# Fitting a two-helix minibinder to a nucleoid-associated protein

This site posed a problem of mixed chemistry. Its helices and loops carried leucines, phenylalanines and methionines, interspersed with glutamines and charged residues. A binder had to cover greasy surface while leaving the polar groups with either water or a partner. The target was the nucleoid-associated protein ENX92_05765 from Armatimonadota.

Target sequence: MSPGFGGRNPFGALGDLNRLVRQAQKMQEDLQAAQEELEQARITASSGGGAVVATVTGKGRLLDLSIRPEVVDSNDVEMLQDLIVTAVREAQTQAEQHAKKRMEEIAGASGMPPGLF

Starting binder, a 76-residue minibinder: SKKEIIKEINKMIQILINKAKKFAEILEEIEEEEEEEEEEEEAEEIAEIVEKMVKLIQFELAELQFAAMYLLLTND

This is the structural model for those sequences.
Amino acid sequence: MSPGFGGRNPFGALGDLNRLVRQAQKMQEDLQAAQEELEQARITASSGGGAVVATVTGKGRLLDLSIRPEVVDSNDVEMLQDLIVTAVREAQTQAEQHAKKRMEEIAGASGMPPGLF
Amino acid sequence: SKKEIIKEINKMIQILINKAKKFAEILEEIEEEEEEEEEEEEAEEIAEIVEKMVKLIQFELAELQFAAMYLLLTND
Repeated sequence: MSPGFGGRNPFGALGDLNRLVRQAQKMQEDLQAAQEELEQARITASSGGGAVVATVTGKGRLLDLSIRPEVVDSNDVEMLQDLIVTAVREAQTQAEQHAKKRMEEIAGASGMPPGLF
Repeated sequence: SKKEIIKEINKMIQILINKAKKFAEILEEIEEEEEEEEEEEEAEEIAEIVEKMVKLIQFELAELQFAAMYLLLTND
């Protein structure tokens, strides 16, 4: 701080600016890492007591389906379709919750005001 | 695409970071060049301008960071 400014020091903002830069850089780094982490994450959900299992990334992109042969019935395709949609939808919901939790952690660690959401 | 939008937001965030760094450099040069006994009125005007600029940069940066976080929370 520079003496001679009569009790108000405009150069005290130098510390604020430097802190803002560090916080912004950390947030930027954390967001990039989180994006990579979400793409590498594997989240599973099932339907029909495990008859259909869906696997998605942390961003909800479908990677795999596992279907037990016992539920593959050409006379009841609608049931199979429902089992698939249910498993995929549930996996995607869990991915959304995972991503939200991760982003909330990043916002808290960077000192971002809570009301920005 | 969301990846392209996030990339542009990160670029804008970097531009704001660079502006904050340049502003800090300018303030350091002014502080080094100022003689003792500068008028209190001039210092008050400078302080007011600096506070407004810091708040503006904070607001714009938070807005961009929020947009990036929102896009990451919305799945593909």

The structures and binding effects described here, however plausible, were computed and never measured. Each design was compared with the parent sequence, meaning the best binder up to that point. All mutations were in the binder, which at first had no reliably modelled position on the target.

## The middle of the binder

The predicted verdict on F23A, in helix 1, was that binding worsened. Neither the parent sequence nor this design settled into a dependable pose, so contacts could not explain the cost of removing the ring. F23 stayed.

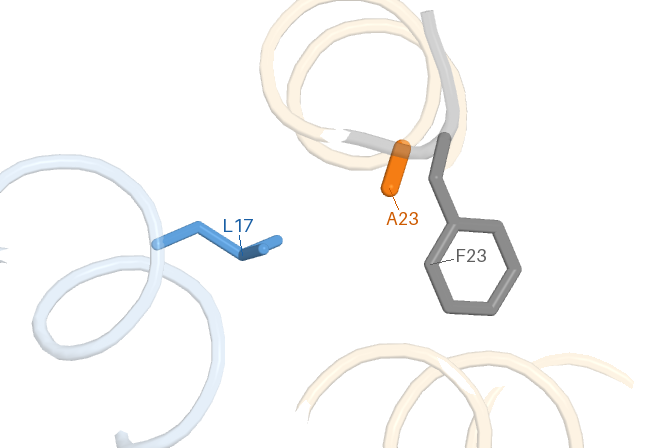
F23A near target L17, with the old side chain in gray, the new one in orange and target residues in blue. These views use one predicted model apiece and draw its polar contacts as dashes; the discussion ignores those that don't recur across predictions.

For E34Y, further along helix 1, the takeaway was a large improvement in predicted binding. A well-defined complex appeared, with the tyrosine resting against target F5, P10 and F11. An aromatic ring probably suited this nonpolar cluster better than a carboxylate did. The design became the parent sequence.

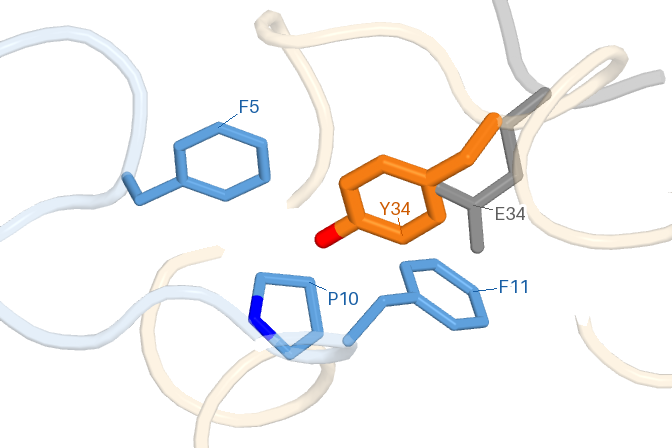
E34Y with target F5, P10 and F11, the old binder laid onto the new pose.

Following K55P, in helix 2, the binder was expected to hold the target more tightly. Neither lysine nor proline kept a contact there. Elsewhere, binder L27 and E51 reached target A13 and binder A47 met target F11, while binder Y34 and A43 left target P10 and binder I17 left target Q25. Proline can bend a helix, which may have reseated these side chains. It was carried forward.

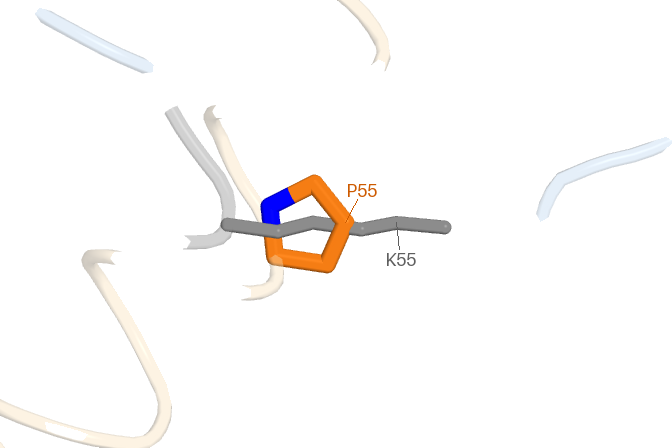
K55P, with no target residue close enough to be drawn.

With K52D, also in helix 2, binding was likely to be comparable. The lysine had no lasting partner, whereas the aspartate formed a salt bridge with target R8. An exposed ion pair competes with water, which may be why it brought no clear benefit. The mutation was not kept.

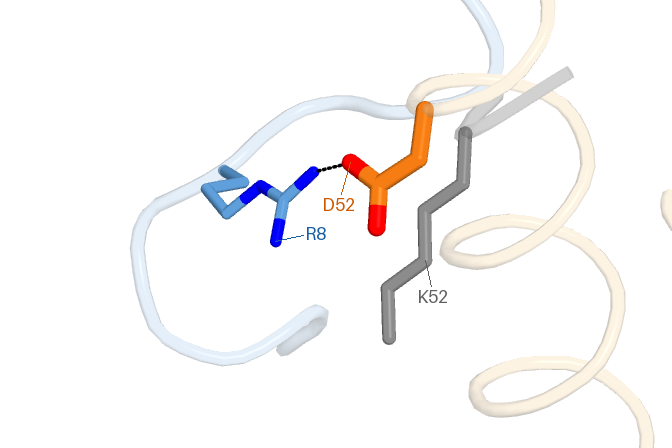
K52D with target R8.

The E28K change, in helix 1, was neutral for predicted binding. Glutamate had lain against target L14, and lysine only grazed it. Tolerance of a charge reversal suggested that neither the charge nor this contact mattered much. The parent sequence stood.

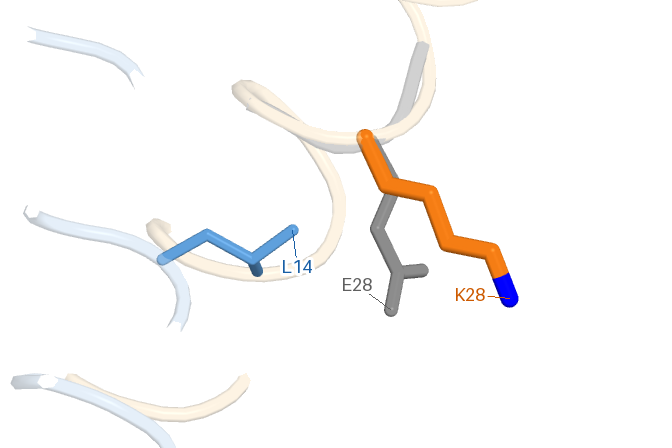
E28K with target L14.

## Along the target's helical surface

The computed verdict on E36A/A68I was improved binding. Position 36, in helix 1, had no steady contact before or after. In helix 2, isoleucine reached target L31, which alanine had not. Binder M69 also met target A107 and binder N10 gained a backbone hydrogen bond with target Q28, although binder Q65 lost its bonds to target A24 and Q28. Added hydrophobic burial was a plausible cause, but neither mutation was tested alone. Both entered the parent sequence.

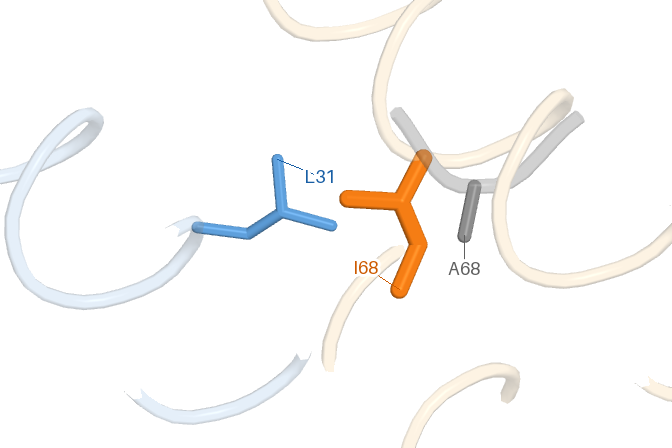
A68I with target L31.

The takeaway for E28D was that modelled binding held steady. Like lysine before it, the shorter aspartate merely brushed target L14, again suggesting a permissive spot on helix 1. Glutamate was retained.

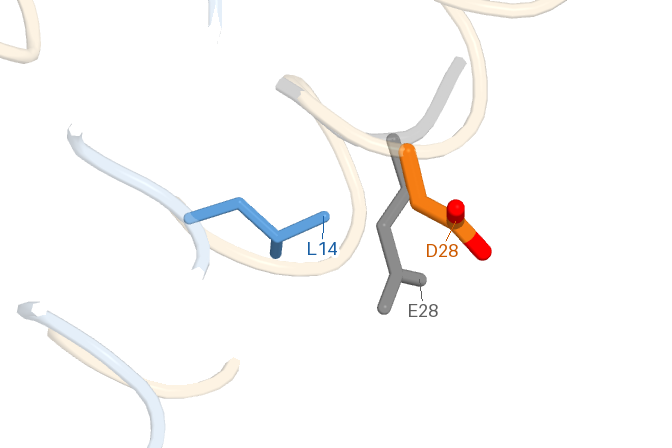
E28D with target L14.

After N10Q, early in helix 1, the binder was predicted to bind less tightly. Asparagine had hydrogen-bonded to target Q28, through backbone as well as side-chain atoms, whereas glutamine kept no contact. Binder I68 also lost target L31. Since both side chains end in an amide, the extra methylene probably spoiled the geometry. N10 stayed.

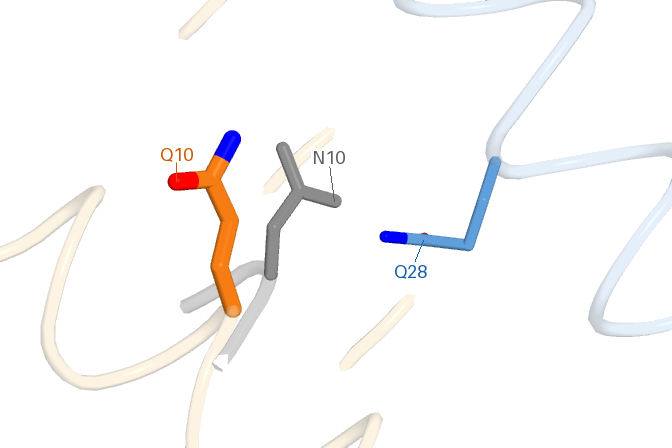
N10Q with target Q28.

With L27A/M69N, binding was expected to be far poorer. In helix 1, leucine had covered target A13 and L14, but alanine reached only L14. In helix 2, methionine had spanned target L31, M103, A107 and F117, but asparagine touched only M103. Stripping hydrophobic surface from both places was the likely problem, though their shares could not be separated. The pair was dropped.

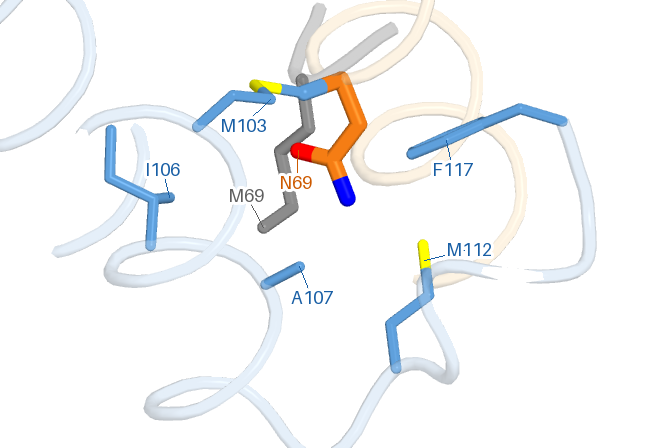
M69N with target M103, I106, A107, M112 and F117, the old binder laid onto the new pose.

## The end of helix 2 and its tail

The Y34E/L72I change was neutral for computed binding. The restored glutamate kept target F11 but lost F5. Near the end of helix 2, isoleucine preserved leucine's contacts with target Q35 and M103, adding L31 and a backbone hydrogen bond to K59. Either these gains offset the missing ring, or tyrosine mattered less in this background. The parent sequence was unchanged.

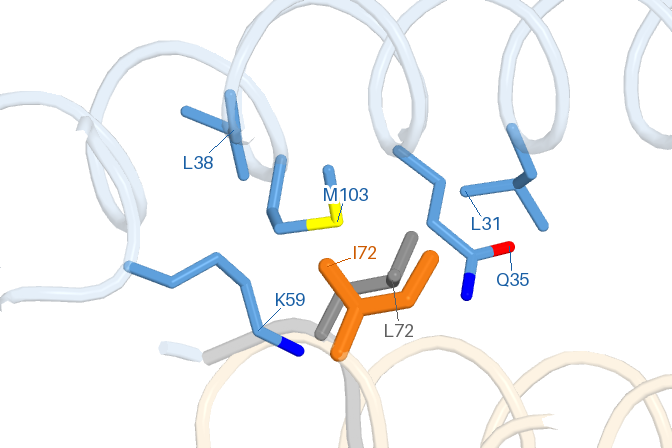
L72I with target L31, Q35, L38, K59 and M103.

For N75P, in the tail, the predicted verdict was steady binding. Both residues only skimmed target K59, so there was apparently little contact for proline to disturb. Asparagine remained.

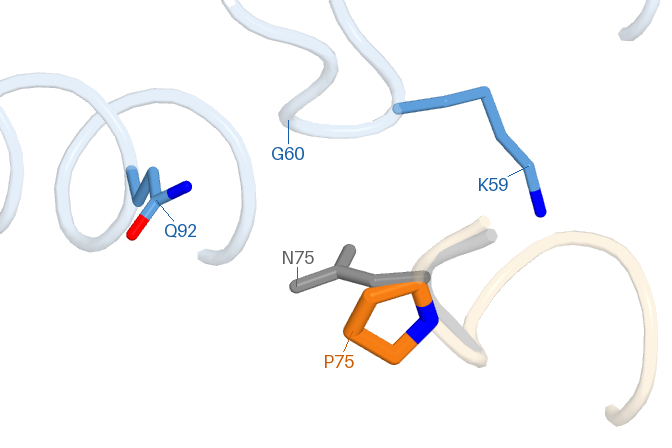
N75P with target K59, G60 and Q92.

The takeaway for E31A/L73F was that predicted binding deteriorated. In helix 1, alanine kept glutamate's contact with target F11 and added P10. At the end of helix 2, leucine had touched target A99, K100, M103 and F117, and phenylalanine exchanged K100 and F117 for L38. Neighboring binder L72 lost target M103. The ring may have crowded this corner, but E31A could also have contributed. Neither was kept.

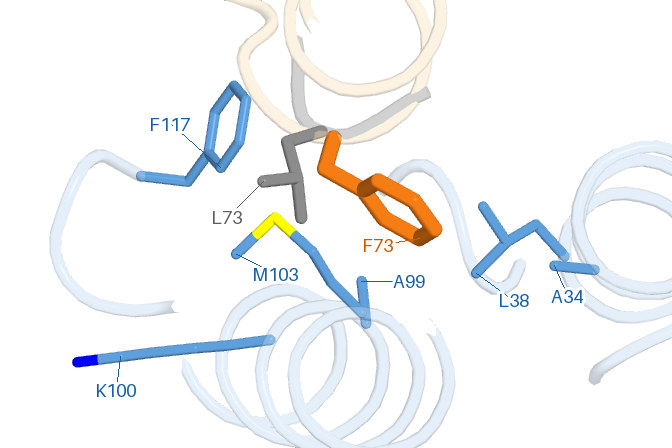
L73F with target L38, A99, K100, M103 and F117.

## The central stretch and the helix 2 tip

Following E48Q/Q58L, both in helix 2, the binder was expected to grip less tightly. E48 had touched target P10 and formed a salt bridge with R8, and the uncharged glutamine did neither. Leucine at 58 kept target L20 and added V21, but the binder lost its N10 backbone bond to target Q28 and its F23 contact with target L17. Either lost charge or shifted packing could have been responsible. The design was set aside.

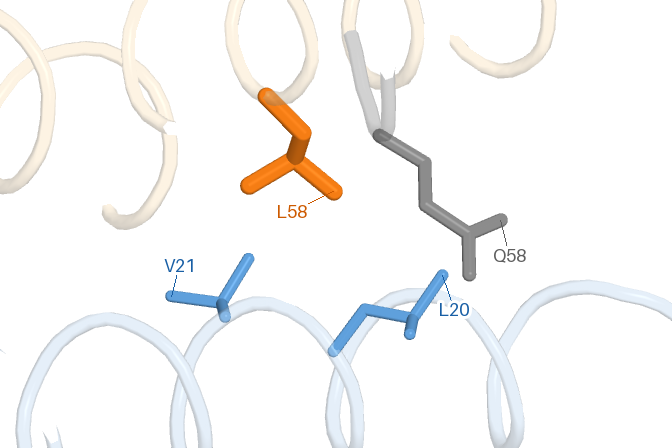
Q58L with target L20 and V21.

With F23H, in helix 1, binding was likely to be similar. Histidine lay against target L17 just as phenylalanine had. Given the earlier setback with alanine, a ring or comparable bulk seemed useful here, even a fairly polar one. F23 was retained.

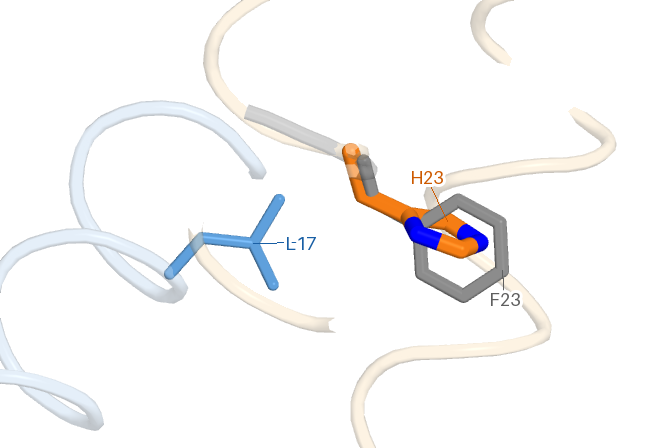
F23H with target L17.

The I17L change, in helix 1, hurt predicted binding. Isoleucine had fitted against target V21, A24 and Q25, while leucine held only V21, and binder N10 lost its backbone bond to target Q28. The isomers are equally large, so the position of the branch probably decided the fit. Isoleucine stayed.

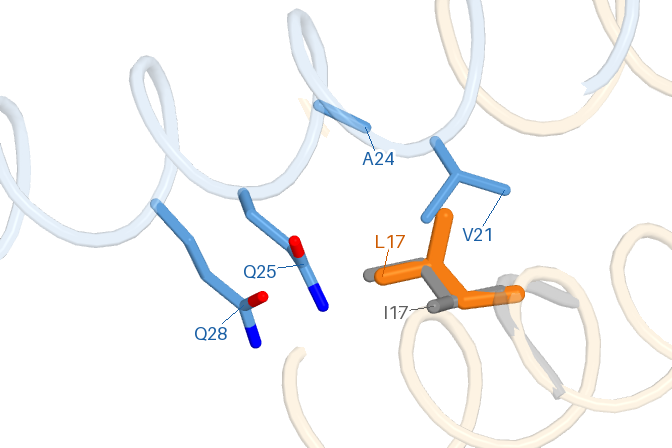
I17L with target V21, A24, Q25 and Q28.

The modelled verdict on L73A, at the tip of helix 2, was greatly improved binding. Alanine gave up target A99 but still touched K100, M103 and F117. Binder M69 now reached target I106, and binder N75 settled against target K59 and hydrogen-bonded to the backbone of Q92. A smaller side chain probably let this end sit closer, consistent with the poorer design that carried phenylalanine here. This became the parent sequence.

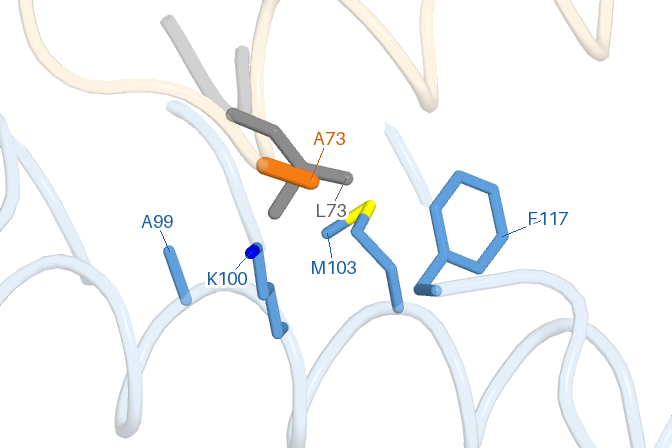
L73A with target A99, K100, M103 and F117.

## Around the target's N-terminal region

For E28K/E48D, the takeaway was no real change in predicted binding. Lysine in helix 1 again only grazed target L14. In helix 2, E48 had been resting on target P10 in this parent sequence, and aspartate instead paired with R8. Binder Q65 regained hydrogen bonds to target A24 and Q28. These extra polar contacts brought no evident advantage, and the pair was not adopted.

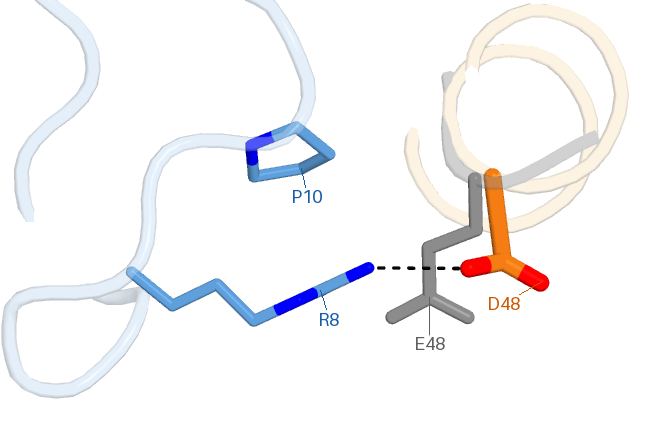
E48D with target R8 and P10.

After I30L, in helix 1, the binder was expected to bind about as tightly as before. Isoleucine had pressed on target F11, whereas leucine hardly reached it. Binder E31, Y34 and A47 also bordered that ring, perhaps making this contact dispensable. I30 remained.

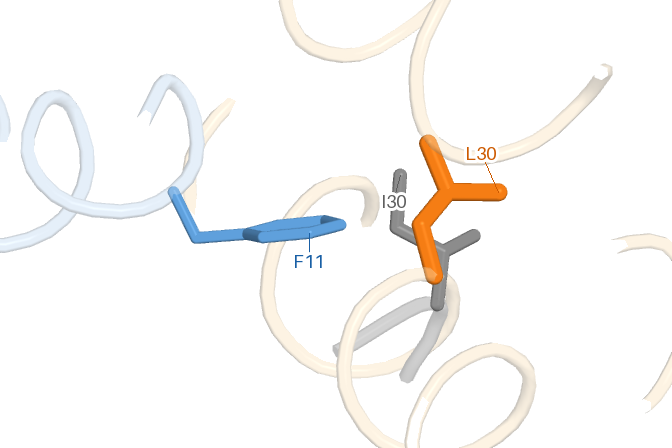
I30L with target F11.

With L27V/L61K, binding was likely to be far poorer, and the model no longer placed the binder reliably. L27 in helix 1 had covered target A13 and L14, and L61 in helix 2 had covered target L20 and A24. Valine shortened one hydrophobic side chain, and lysine brought charge to a nonpolar patch. Either could have undone the fit, and neither was kept.

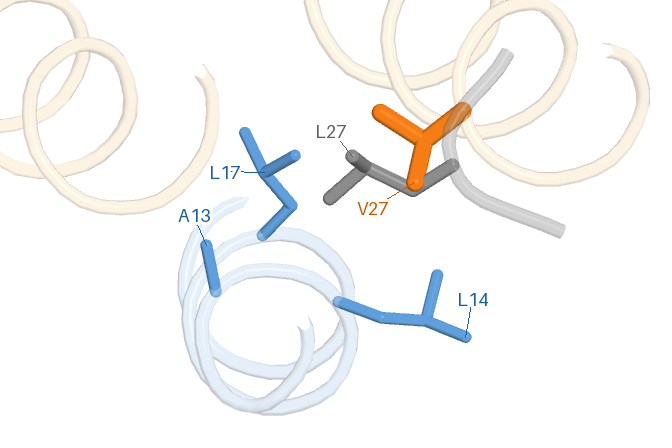
L27V with target A13, L14 and L17, the variant laid onto the earlier design's pose.

## The whole interface

The best design overall carried E34Y/E36A/K55P/A68I/L73A. Its predicted binding was far better than that of the starting binder, and its interface was modelled with confidence.

Final binder: SKKEIIKEINKMIQILINKAKKFAEILEEIEEEYEAEEEEEEAEEIAEIVEKMVPLIQFELAELQFAIMYLLATND

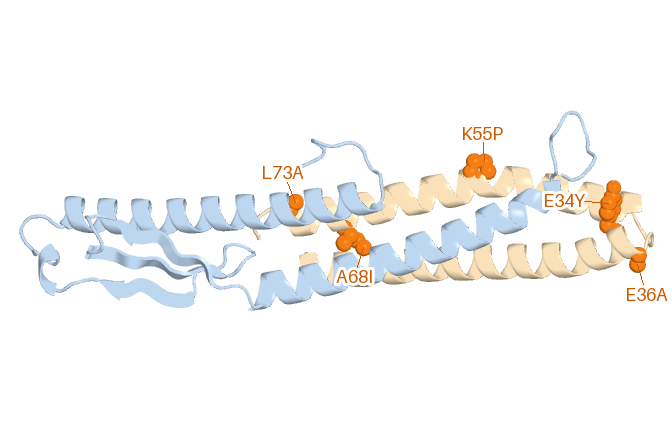
The final complex, with the target in pale blue, the binder in pale orange and side chains that differ from the start as orange spheres.

The predictions favored broad hydrophobic coverage. Binder L27 lay on target A13 and L14, binder L61 on target L20 and A24, and binder I68 and M69 on target L31, with the methionine extending to M103, I106, A107 and F117. Evidence for these positions came from paired mutations. Single mutations supported isoleucine at binder position 17, a ring at 23 and a small side chain at 73. Tyrosine at 34 helped establish the pose at target F11, though it was replaceable alongside L72I. Proline at 55 apparently helped indirectly.

Among polar contacts, the predictions favored the short amide of binder N10 facing target Q28. The binder's tail gathered around target K59, including a salt bridge from D76, although that bridge was never tested. New salt bridges to target R8 earned no clear gain, and binder positions 28, 30, 52 and 75 tolerated the substitutions tried. The changes to avoid, by these predictions, were lengthening N10, moving the branch of I17, trimming F23 to alanine, placing bulk at 73, and making the central hydrophobic side chains smaller or polar.